# Designing an antibody Fv against a fructose phosphotransferase

A lone tyrosine was the only aromatic residue in the site on the target, protein-N(pi)-phosphohistidine--D-fructose phosphotransferase. It sat on a helix, in a surface that also held several lysines and loops bearing threonine, valine, isoleucine and glutamate.

Target sequence: MNIVGVTACTVGIAHTYIAQKKIETAAKKAGHNVKIETQGTIGIENPLTADEIAAADIVLLAADVKVTGEERFAGKKVVKVATETAVKSPNKLIEKLSEIVNS

Starting Fv: VH: QVQLVQSGAEVKKPGASVKVSCKASGYTFTSYDIEWVRQAPRQGLEWMGEINPDNGITRLNQKFKDRVTMTRDTSTSTVYMELSSLRSEDTAVYYCARLDRSLAFDYWGQGTLVTVSS VL: DIVMTQTPLSLSVTPGQPASISCRSSQSLDEDGGATLLYWYLHKPGQPPQLLIYEVSNRASGVPDRFSGSGSGTDFTLKISRVEAEDVGVYYCMQVDYDPITFGGGTKVEIK

Computed backbone of the complex, before any changes:
Amino acid sequence: MNIVGVTACTVGIAHTYIAQKKIETAAKKAGHNVKIETQGTIGIENPLTADEIAAADIVLLAADVKVTGEERFAGKKVVKVATETAVKSPNKLIEKLSEIVNS
Amino acid sequence: QVQLVQSGAEVKKPGASVKVSCKASGYTFTSYDIEWVRQAPRQGLEWMGEINPDNGITRLNQKFKDRVTMTRDTSTSTVYMELSSLRSEDTAVYYCARLDRSLAFDYWGQGTLVTVSS
Amino acid sequence: DIVMTQTPLSLSVTPGQPASISCRSSQSLDEDGGATLLYWYLHKPGQPPQLLIYEVSNRASGVPDRFSGSGSGTDFTLKISRVEAEDVGVYYCMQVDYDPITFGGGTKVEIK
């Protein structure tokens, strides 16, 4: 499946990028396409394009703060979790996304 | 040109505190976390914790949690690490380092020798 | 805490010859949610540590291509294809996958 997502955290740059790396690694190991935008103090990095969002089967928001541009995901299946869920249990998180898409 | 300049060497007695400064230049101070790492004589590197200079939030190695305070001053682009209740085993060179987007410590300060002796 | 074990502890190399440094983690860096966040630093005499390799195998800016990193799971390797005099120092691996961040014990490289 095609996964797009956003990570955004209050702890700092490290936690936002750790969450991104963990989600990407878990999704790729499970055979999915994945792109994760980060929103931190340096602004938005690795931004999701409109075409990528349109092609996505599911949207993952791993965020502890309000996600900028959340309206882009209107009409998509959206799962919101805390960033610690992505850091601590990324494989279970990806399995859950697969269950939601396949239900 | 990214640069981290630390305060000078210090000699302390057991039970005292030390506060080491790390002044950043050549980049946007609030956009990169600062890490603190120490190296005791004939020992390897030990991570002490990190500070987000934008909001002051820290993440500390539990080993030091009760004795370490990290702060910053955005007006001077400076972070501080204070270690209290010093022991002889705290004798080390203390480094600050910048965390980059790849989660690497890409630039390091020159180090600050702290000597704890009776 | 994840223990990072480096071997050998020291290494004496004839200039121009290859060198290989091993780093083993006490827990897999790519299972149970690991993203294989493994790094290599060189601590030259009289200088602060410098970044060589990020995320297992990527050379940092300005690092010569004689340095290469590889590995997965618990076993990681830094290779120097031709050791030069400026490569003298102590090499450290570092993992970021699990708190606290931990370093290997170091491998001293010397020229003989």

All structures and outcomes here were computed rather than measured, so the effects on binding may be mistaken. HC and LC mark the binder's heavy and light chains, and residues without a chain label belong to the target. Numbering is sequential along each chain and follows no antibody scheme. Each candidate was compared with the parent, the best design at that point.

## 1. LC D30G

LC D30G was far inferior by the score, and the starting design remained the parent. LC Asp30, in CDR-L1, had made a hydrogen bond from its backbone to Lys29. The mutant could not be placed reliably on the target. Glycine can form the same backbone bond, so that contact does not explain the result. Added loop flexibility or the loss of negative charge near the target's lysines may have mattered.

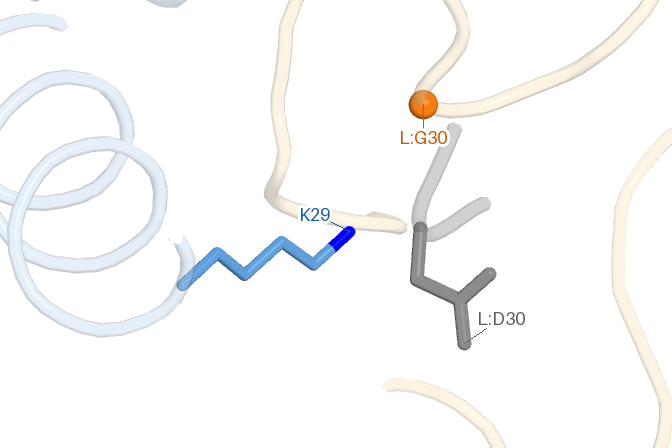
LC D30G beside target Lys29, with the old side chain in gray, the new residue in orange and the target in blue. These views use one predicted model apiece and draw its polar contacts as dashes; the description keeps to bonds found in a majority of the models.

## 2. HC R101V with LC A35D/D97I

The candidate combining HC R101V with LC A35D/D97I was predicted to bind far more weakly and was dropped. In the parent, HC Arg101 of CDR-H3 lay against Tyr17 and Ile42 and formed a salt bridge with Glu45. LC Ala35 of CDR-L1 rested on Lys21 and Lys22, and the backbone of LC Asp97 in CDR-L3 hydrogen-bonded to Lys22.

No dependable model of the new complex emerged. Valine cannot form a salt bridge, but the loss could not be assigned to any one mutation.

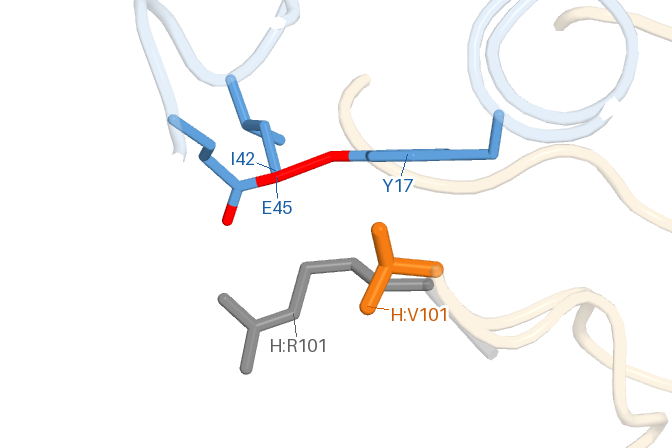
HC R101V with target Tyr17, Ile42 and Glu45, the candidate overlaid on the parent's pose.

## 3. HC S31N with LC A35M/Y98W

HC S31N with LC A35M/Y98W was superior by the score and became the parent. In CDR-H1, HC Ser31 had only grazed Ile13, Thr41 and Ile42, whereas asparagine packed against Ile42. LC Met35 kept alanine's contacts with Lys21 and Lys22, reached Ile18, and hydrogen-bonded through its backbone to Lys22. Methionine's flexible, nonpolar chain suits both isoleucine and the hydrocarbon stems of lysines. In CDR-L3, LC Trp98 brushed Lys88, where tyrosine had brushed Lys22.

Elsewhere, LC Asp32 settled against Ser89 and Pro90, and its backbone bonded to Asn91. HC Asn52 lost its packing with Gly12, and the backbone bonds from LC Asp30 to Lys29 and LC Gly33 to Lys22 disappeared. The gain could be credited only to the mutations as a set.

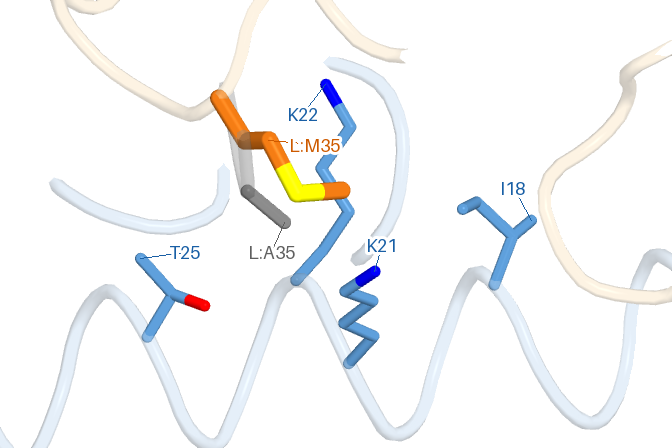
LC A35M with target Ile18, Lys21, Lys22 and Thr25.

## 4. HC D54N

With HC D54N, the Fv was predicted to bind more tightly, and the mutation was carried forward. This CDR-H2 residue lay against Thr41 both before and after, so the contacts did not account for the gain. Asparagine is about the size of aspartate but uncharged, and it may have been cheaper to shield from water beside a neutral threonine.

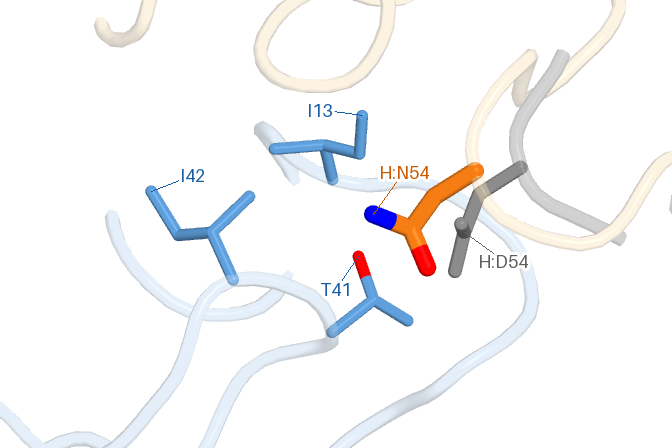
HC D54N with target Ile13, Thr41 and Ile42.

## 5. LC L37I

LC L37I was inferior by the score and was not kept. In the parent, LC Leu37 of CDR-L1 packed against Ile18 and Lys22, while isoleucine only skimmed them. The two side chains are equal in size, but isoleucine branches closer to the backbone, and that shape probably filled the space less well.

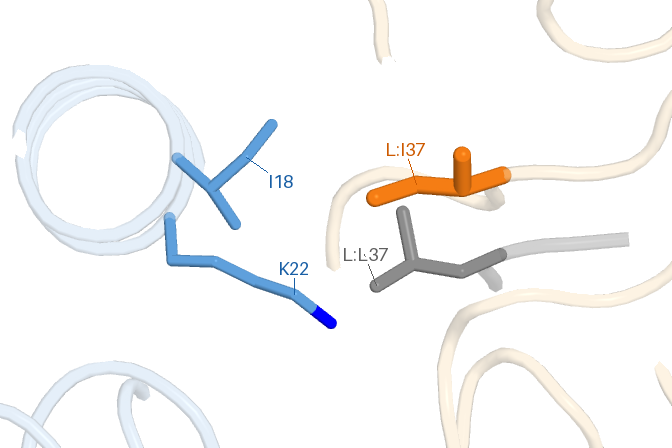
LC L37I with target Ile18 and Lys22.

## 6. HC D33T

Predicted binding was far weaker with HC D33T, so the parent stayed. HC Asp33, in CDR-H1, had nestled against Gly12 and Ile13 and hydrogen-bonded to the backbone of Ile13 and Ala14. Those residues begin a helix, where exposed backbone NH groups are good partners for a carboxylate. The mutant yielded no trustworthy pose. Threonine, neutral and shorter in reach, probably could not cap the helix in the same way.

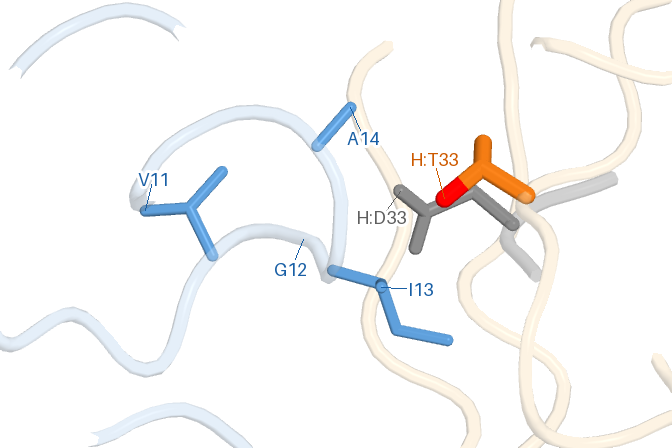
HC D33T with target Val11, Gly12, Ile13 and Ala14.

## 7. HC D33W

HC D33W was far inferior by the score and was discarded. Again the complex could not be modelled with confidence. Tryptophan offers a large packing surface but cannot accept hydrogen bonds as aspartate did from Ile13 and Ala14. That both a small polar residue and a bulky aromatic one failed suggested a need for aspartate's particular chemistry.

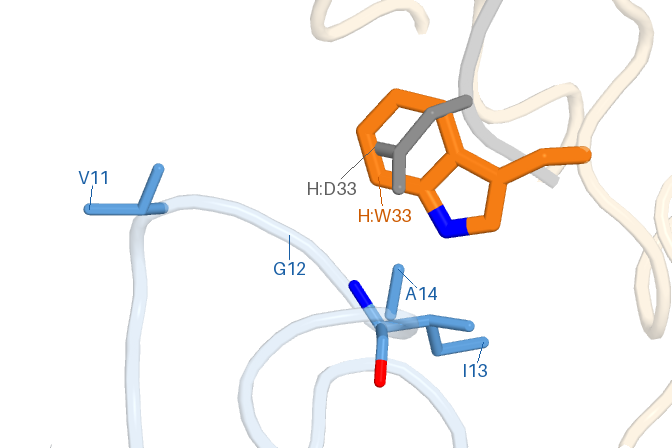
HC D33W with target Val11, Gly12, Ile13 and Ala14.

## 8. HC L103G

The HC L103G candidate was predicted to bind more tightly and took over as the parent. HC Leu103 of CDR-H3 had packed against Ala14 and Ile18, whereas glycine kept only a faint contact with Ile18. Meanwhile, HC Arg59 in CDR-H2 gained packing against Val11.

Lost packing alone would not explain an improvement. Removing the side chain may have relieved crowding against the helix or allowed the heavy chain to settle differently.

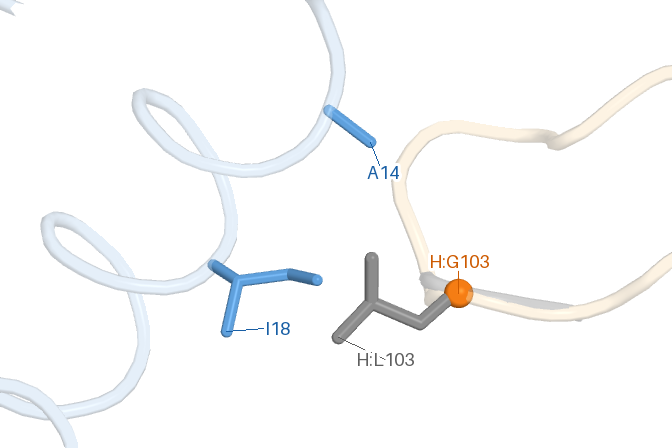
HC L103G with target Ala14 and Ile18.

## 9. HC N31S/N54D/R101G

By the score, HC N31S/N54D/R101G was far inferior, and it was set aside. In the parent, HC Asn31 rested on Ile42 and HC Asn54 on Thr41, while HC Arg101 packed against Tyr17 and paired with Glu45. The candidate had no reliable pose to compare. It restored two starting residues, undoing the favorable HC D54N, and also removed the arginine side chain, so several losses may have added up.

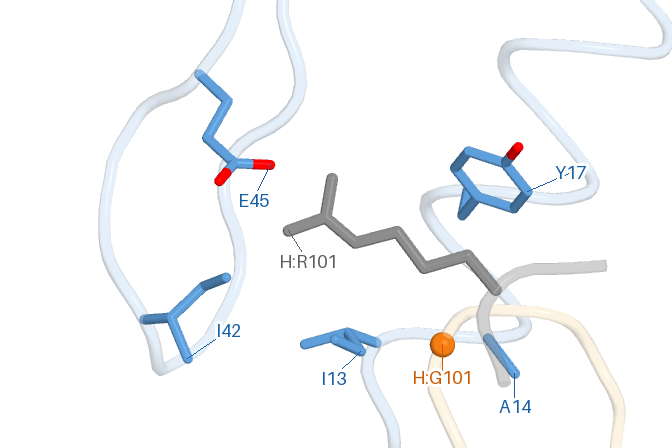
HC R101G with target Ile13, Ala14, Tyr17, Ile42 and Glu45.

## 10. HC R101W

HC R101W was predicted to bind more weakly, leaving the parent in place. Tryptophan kept the packing against Tyr17 and added contact with Ile42, but the salt bridge to Glu45 was gone. Because this mutation stood alone, it suggested that the charge pair was worth more here than extra hydrophobic contact.

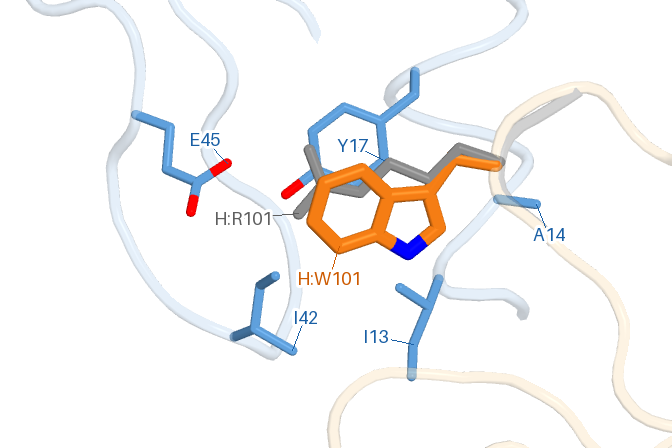
HC R101W with target Ile13, Ala14, Tyr17, Ile42 and Glu45.

## 11. HC N31S/N54E/R101L

The combination HC N31S/N54E/R101L proved far inferior by the score and was not adopted. HC Ser31 only grazed Ile13 and Ile42, giving up asparagine's firmer contact with the latter. HC Glu54 still lay against Thr41 but brought back a negative charge. HC Leu101 retained Tyr17 without the salt bridge to Glu45, and HC Asn52 lost its hydrogen bond to Thr41.

The result fitted a preference for a neutral residue at HC 54 and a positive one at HC 101, although the contributions could not be separated.

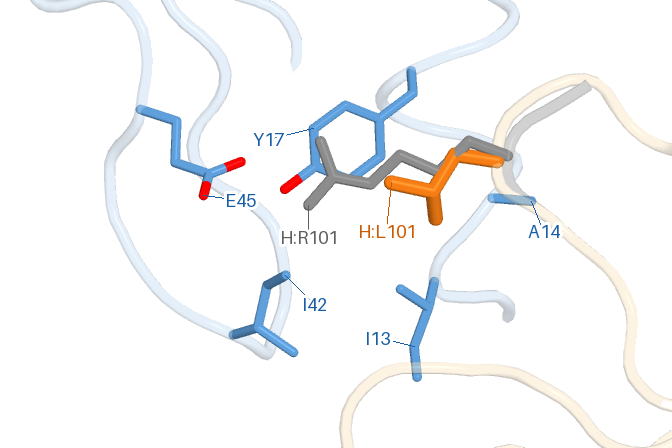
HC R101L with target Ile13, Ala14, Tyr17, Ile42 and Glu45.

## 12. HC N52G

HC N52G gave far weaker predicted binding and was rejected. HC Asn52, in CDR-H2, had packed against Ile13 and hydrogen-bonded to Thr41 and the backbone of Thr10. Glycine made no lasting contact with the target. HC Asn54 picked up a bond to the Thr41 backbone, but HC Asp33 lost its bond to the Ala14 backbone. The amide of HC Asn52 thus appeared to link two target loops and perhaps to steady the nearby aspartate.

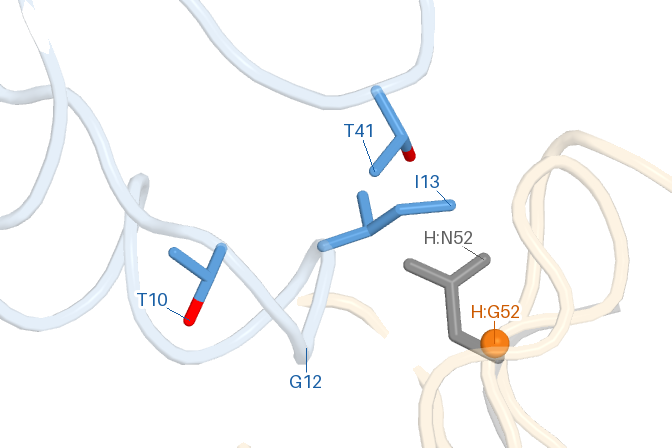
HC N52G with target Thr10, Gly12, Ile13 and Thr41.

## 13. HC T30A/N52Q/G103A

HC T30A/N52Q/G103A was inferior by the score, and the parent was retained. At HC 30 in CDR-H1, alanine brushed Ile13 and Ile42 just as threonine had. HC Gln52 kept the bond to the Thr10 backbone, lost the one to Thr41, and packed against Gly12 instead of Ile13. HC Ala103 made fuller contact with Ile18 than glycine had.

HC Asn54 gained a bond to the Thr41 backbone, but HC Asn31 lost its packing with Ile42, and HC Asp33 lost both its Gly12 packing and its bond to Ala14. The longer glutamine may have disturbed this polar network, though no candidate tested it alone.

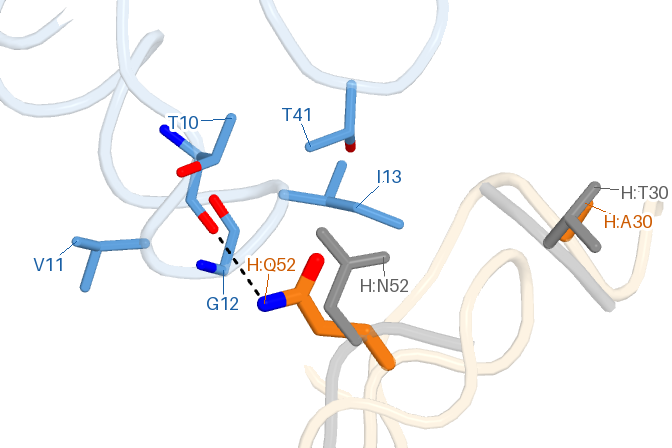
HC T30A/N52Q with target Thr10, Val11, Gly12, Ile13 and Thr41.

## 14. HC S102E

HC S102E left predicted binding essentially unchanged and was not carried forward. Serine at this CDR-H3 position had lightly touched Ile18, and glutamate lightly touched Lys21. No salt bridge formed despite the opposite charges, perhaps because the side chain remained mostly in solvent.

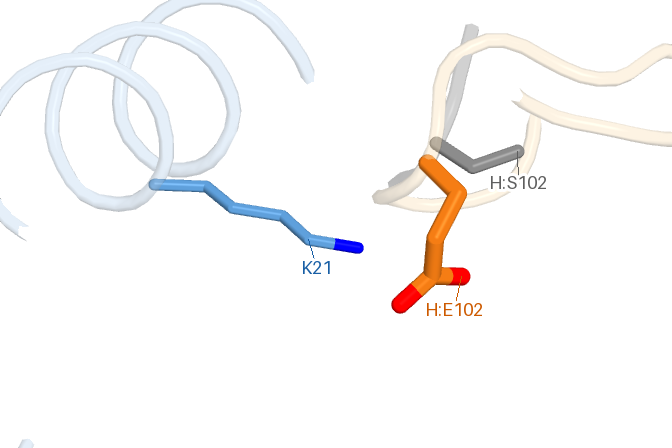
HC S102E with target Lys21.

## 15. LC E31K

LC E31K was about level with the parent by the score, so the parent stood. Neither glutamate nor lysine at this CDR-L1 position held a persistent contact with the target. That probably explained why even a charge reversal made little difference near a lysine-rich surface.

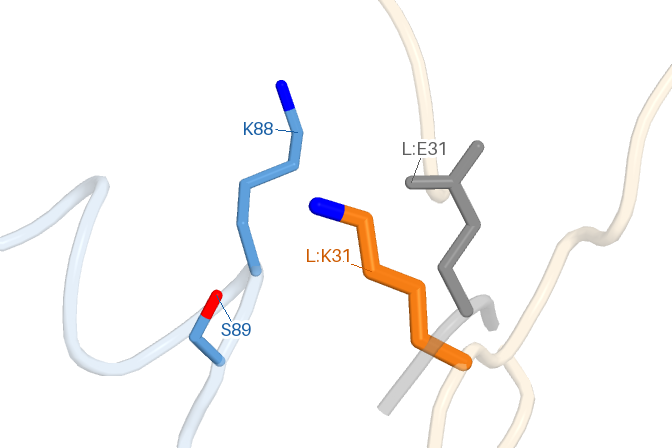
LC E31K with target Lys88 and Ser89.

## 16. LC G33S

The LC G33S candidate was predicted to bind about as tightly as the parent and did not replace it. LC Gly33 in CDR-L1 had skimmed Lys29 and Asn91, whereas serine packed against Pro90. The new contact may have been too small to matter, or offset by the loss of glycine's backbone freedom.

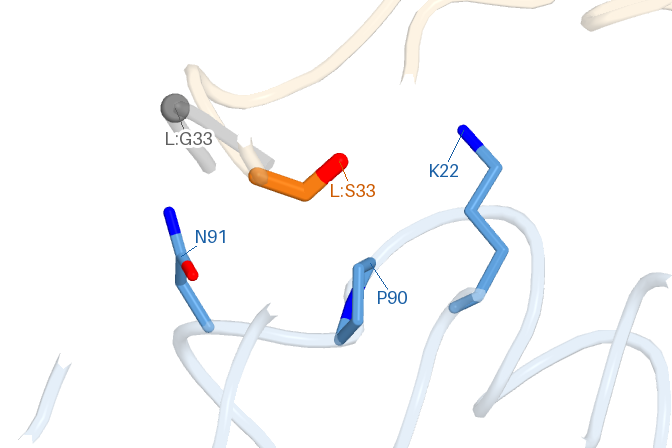
LC G33S with target Lys22, Pro90 and Asn91, the parent overlaid on the candidate's pose.

## The final design and what the target favored

The best design was candidate 8, which carried HC S31N/D54N/L103G and LC A35M/Y98W. It was predicted to bind far more tightly than the starting Fv, and its interface was modelled with confidence.

Final Fv: VH: QVQLVQSGAEVKKPGASVKVSCKASGYTFTNYDIEWVRQAPRQGLEWMGEINPNNGITRLNQKFKDRVTMTRDTSTSTVYMELSSLRSEDTAVYYCARLDRSGAFDYWGQGTLVTVSS VL: DIVMTQTPLSLSVTPGQPASISCRSSQSLDEDGGMTLLYWYLHKPGQPPQLLIYEVSNRASGVPDRFSGSGSGTDFTLKISRVEAEDVGVYYCMQVDWDPITFGGGTKVEIK

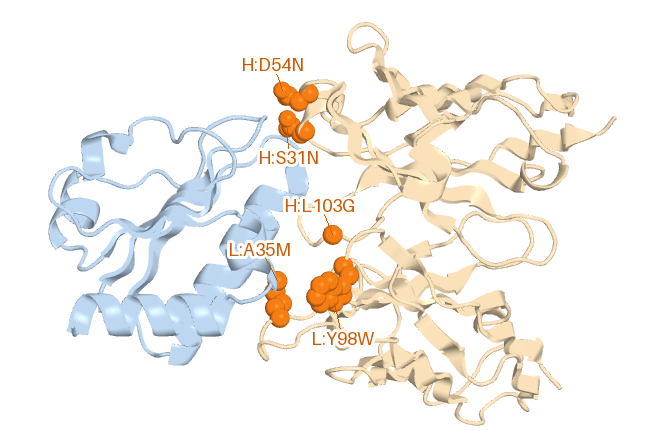
The whole final complex, with the target in pale blue, the binder in pale orange and side chains that differ from the start as orange spheres.

On the heavy chain, the predictions favored precise polar contacts: aspartate at HC 33 for the helix start at Ile13 and Ala14, asparagine at HC 52 between Thr10 and Thr41, and arginine at HC 101 for Tyr17 and Glu45. They also preferred asparagine to aspartate at HC 54, and glycine to leucine at HC 103.

The light chain met the target's lysines. Leucine was favored over isoleucine at LC 37, beside Lys22. LC Met35 lay along Lys21 and Lys22, and LC Trp98 packed against Lys88 in the final model, but these residues and HC Asn31 were supported only as a group. LC Glu55 and LC Asp97 formed salt bridges with Lys21 and Lys22, respectively, and LC Asp32 engaged Ser89 through Lys92, though none of them was tested alone.

The predictions argued against replacing HC Asp33, HC Asn52 or HC Arg101, even in exchange for more hydrophobic contact, and against glycine at LC 30. The mutations tried at the fringe, at HC 102, LC 31 and LC 33, were tolerated but offered no predicted gain.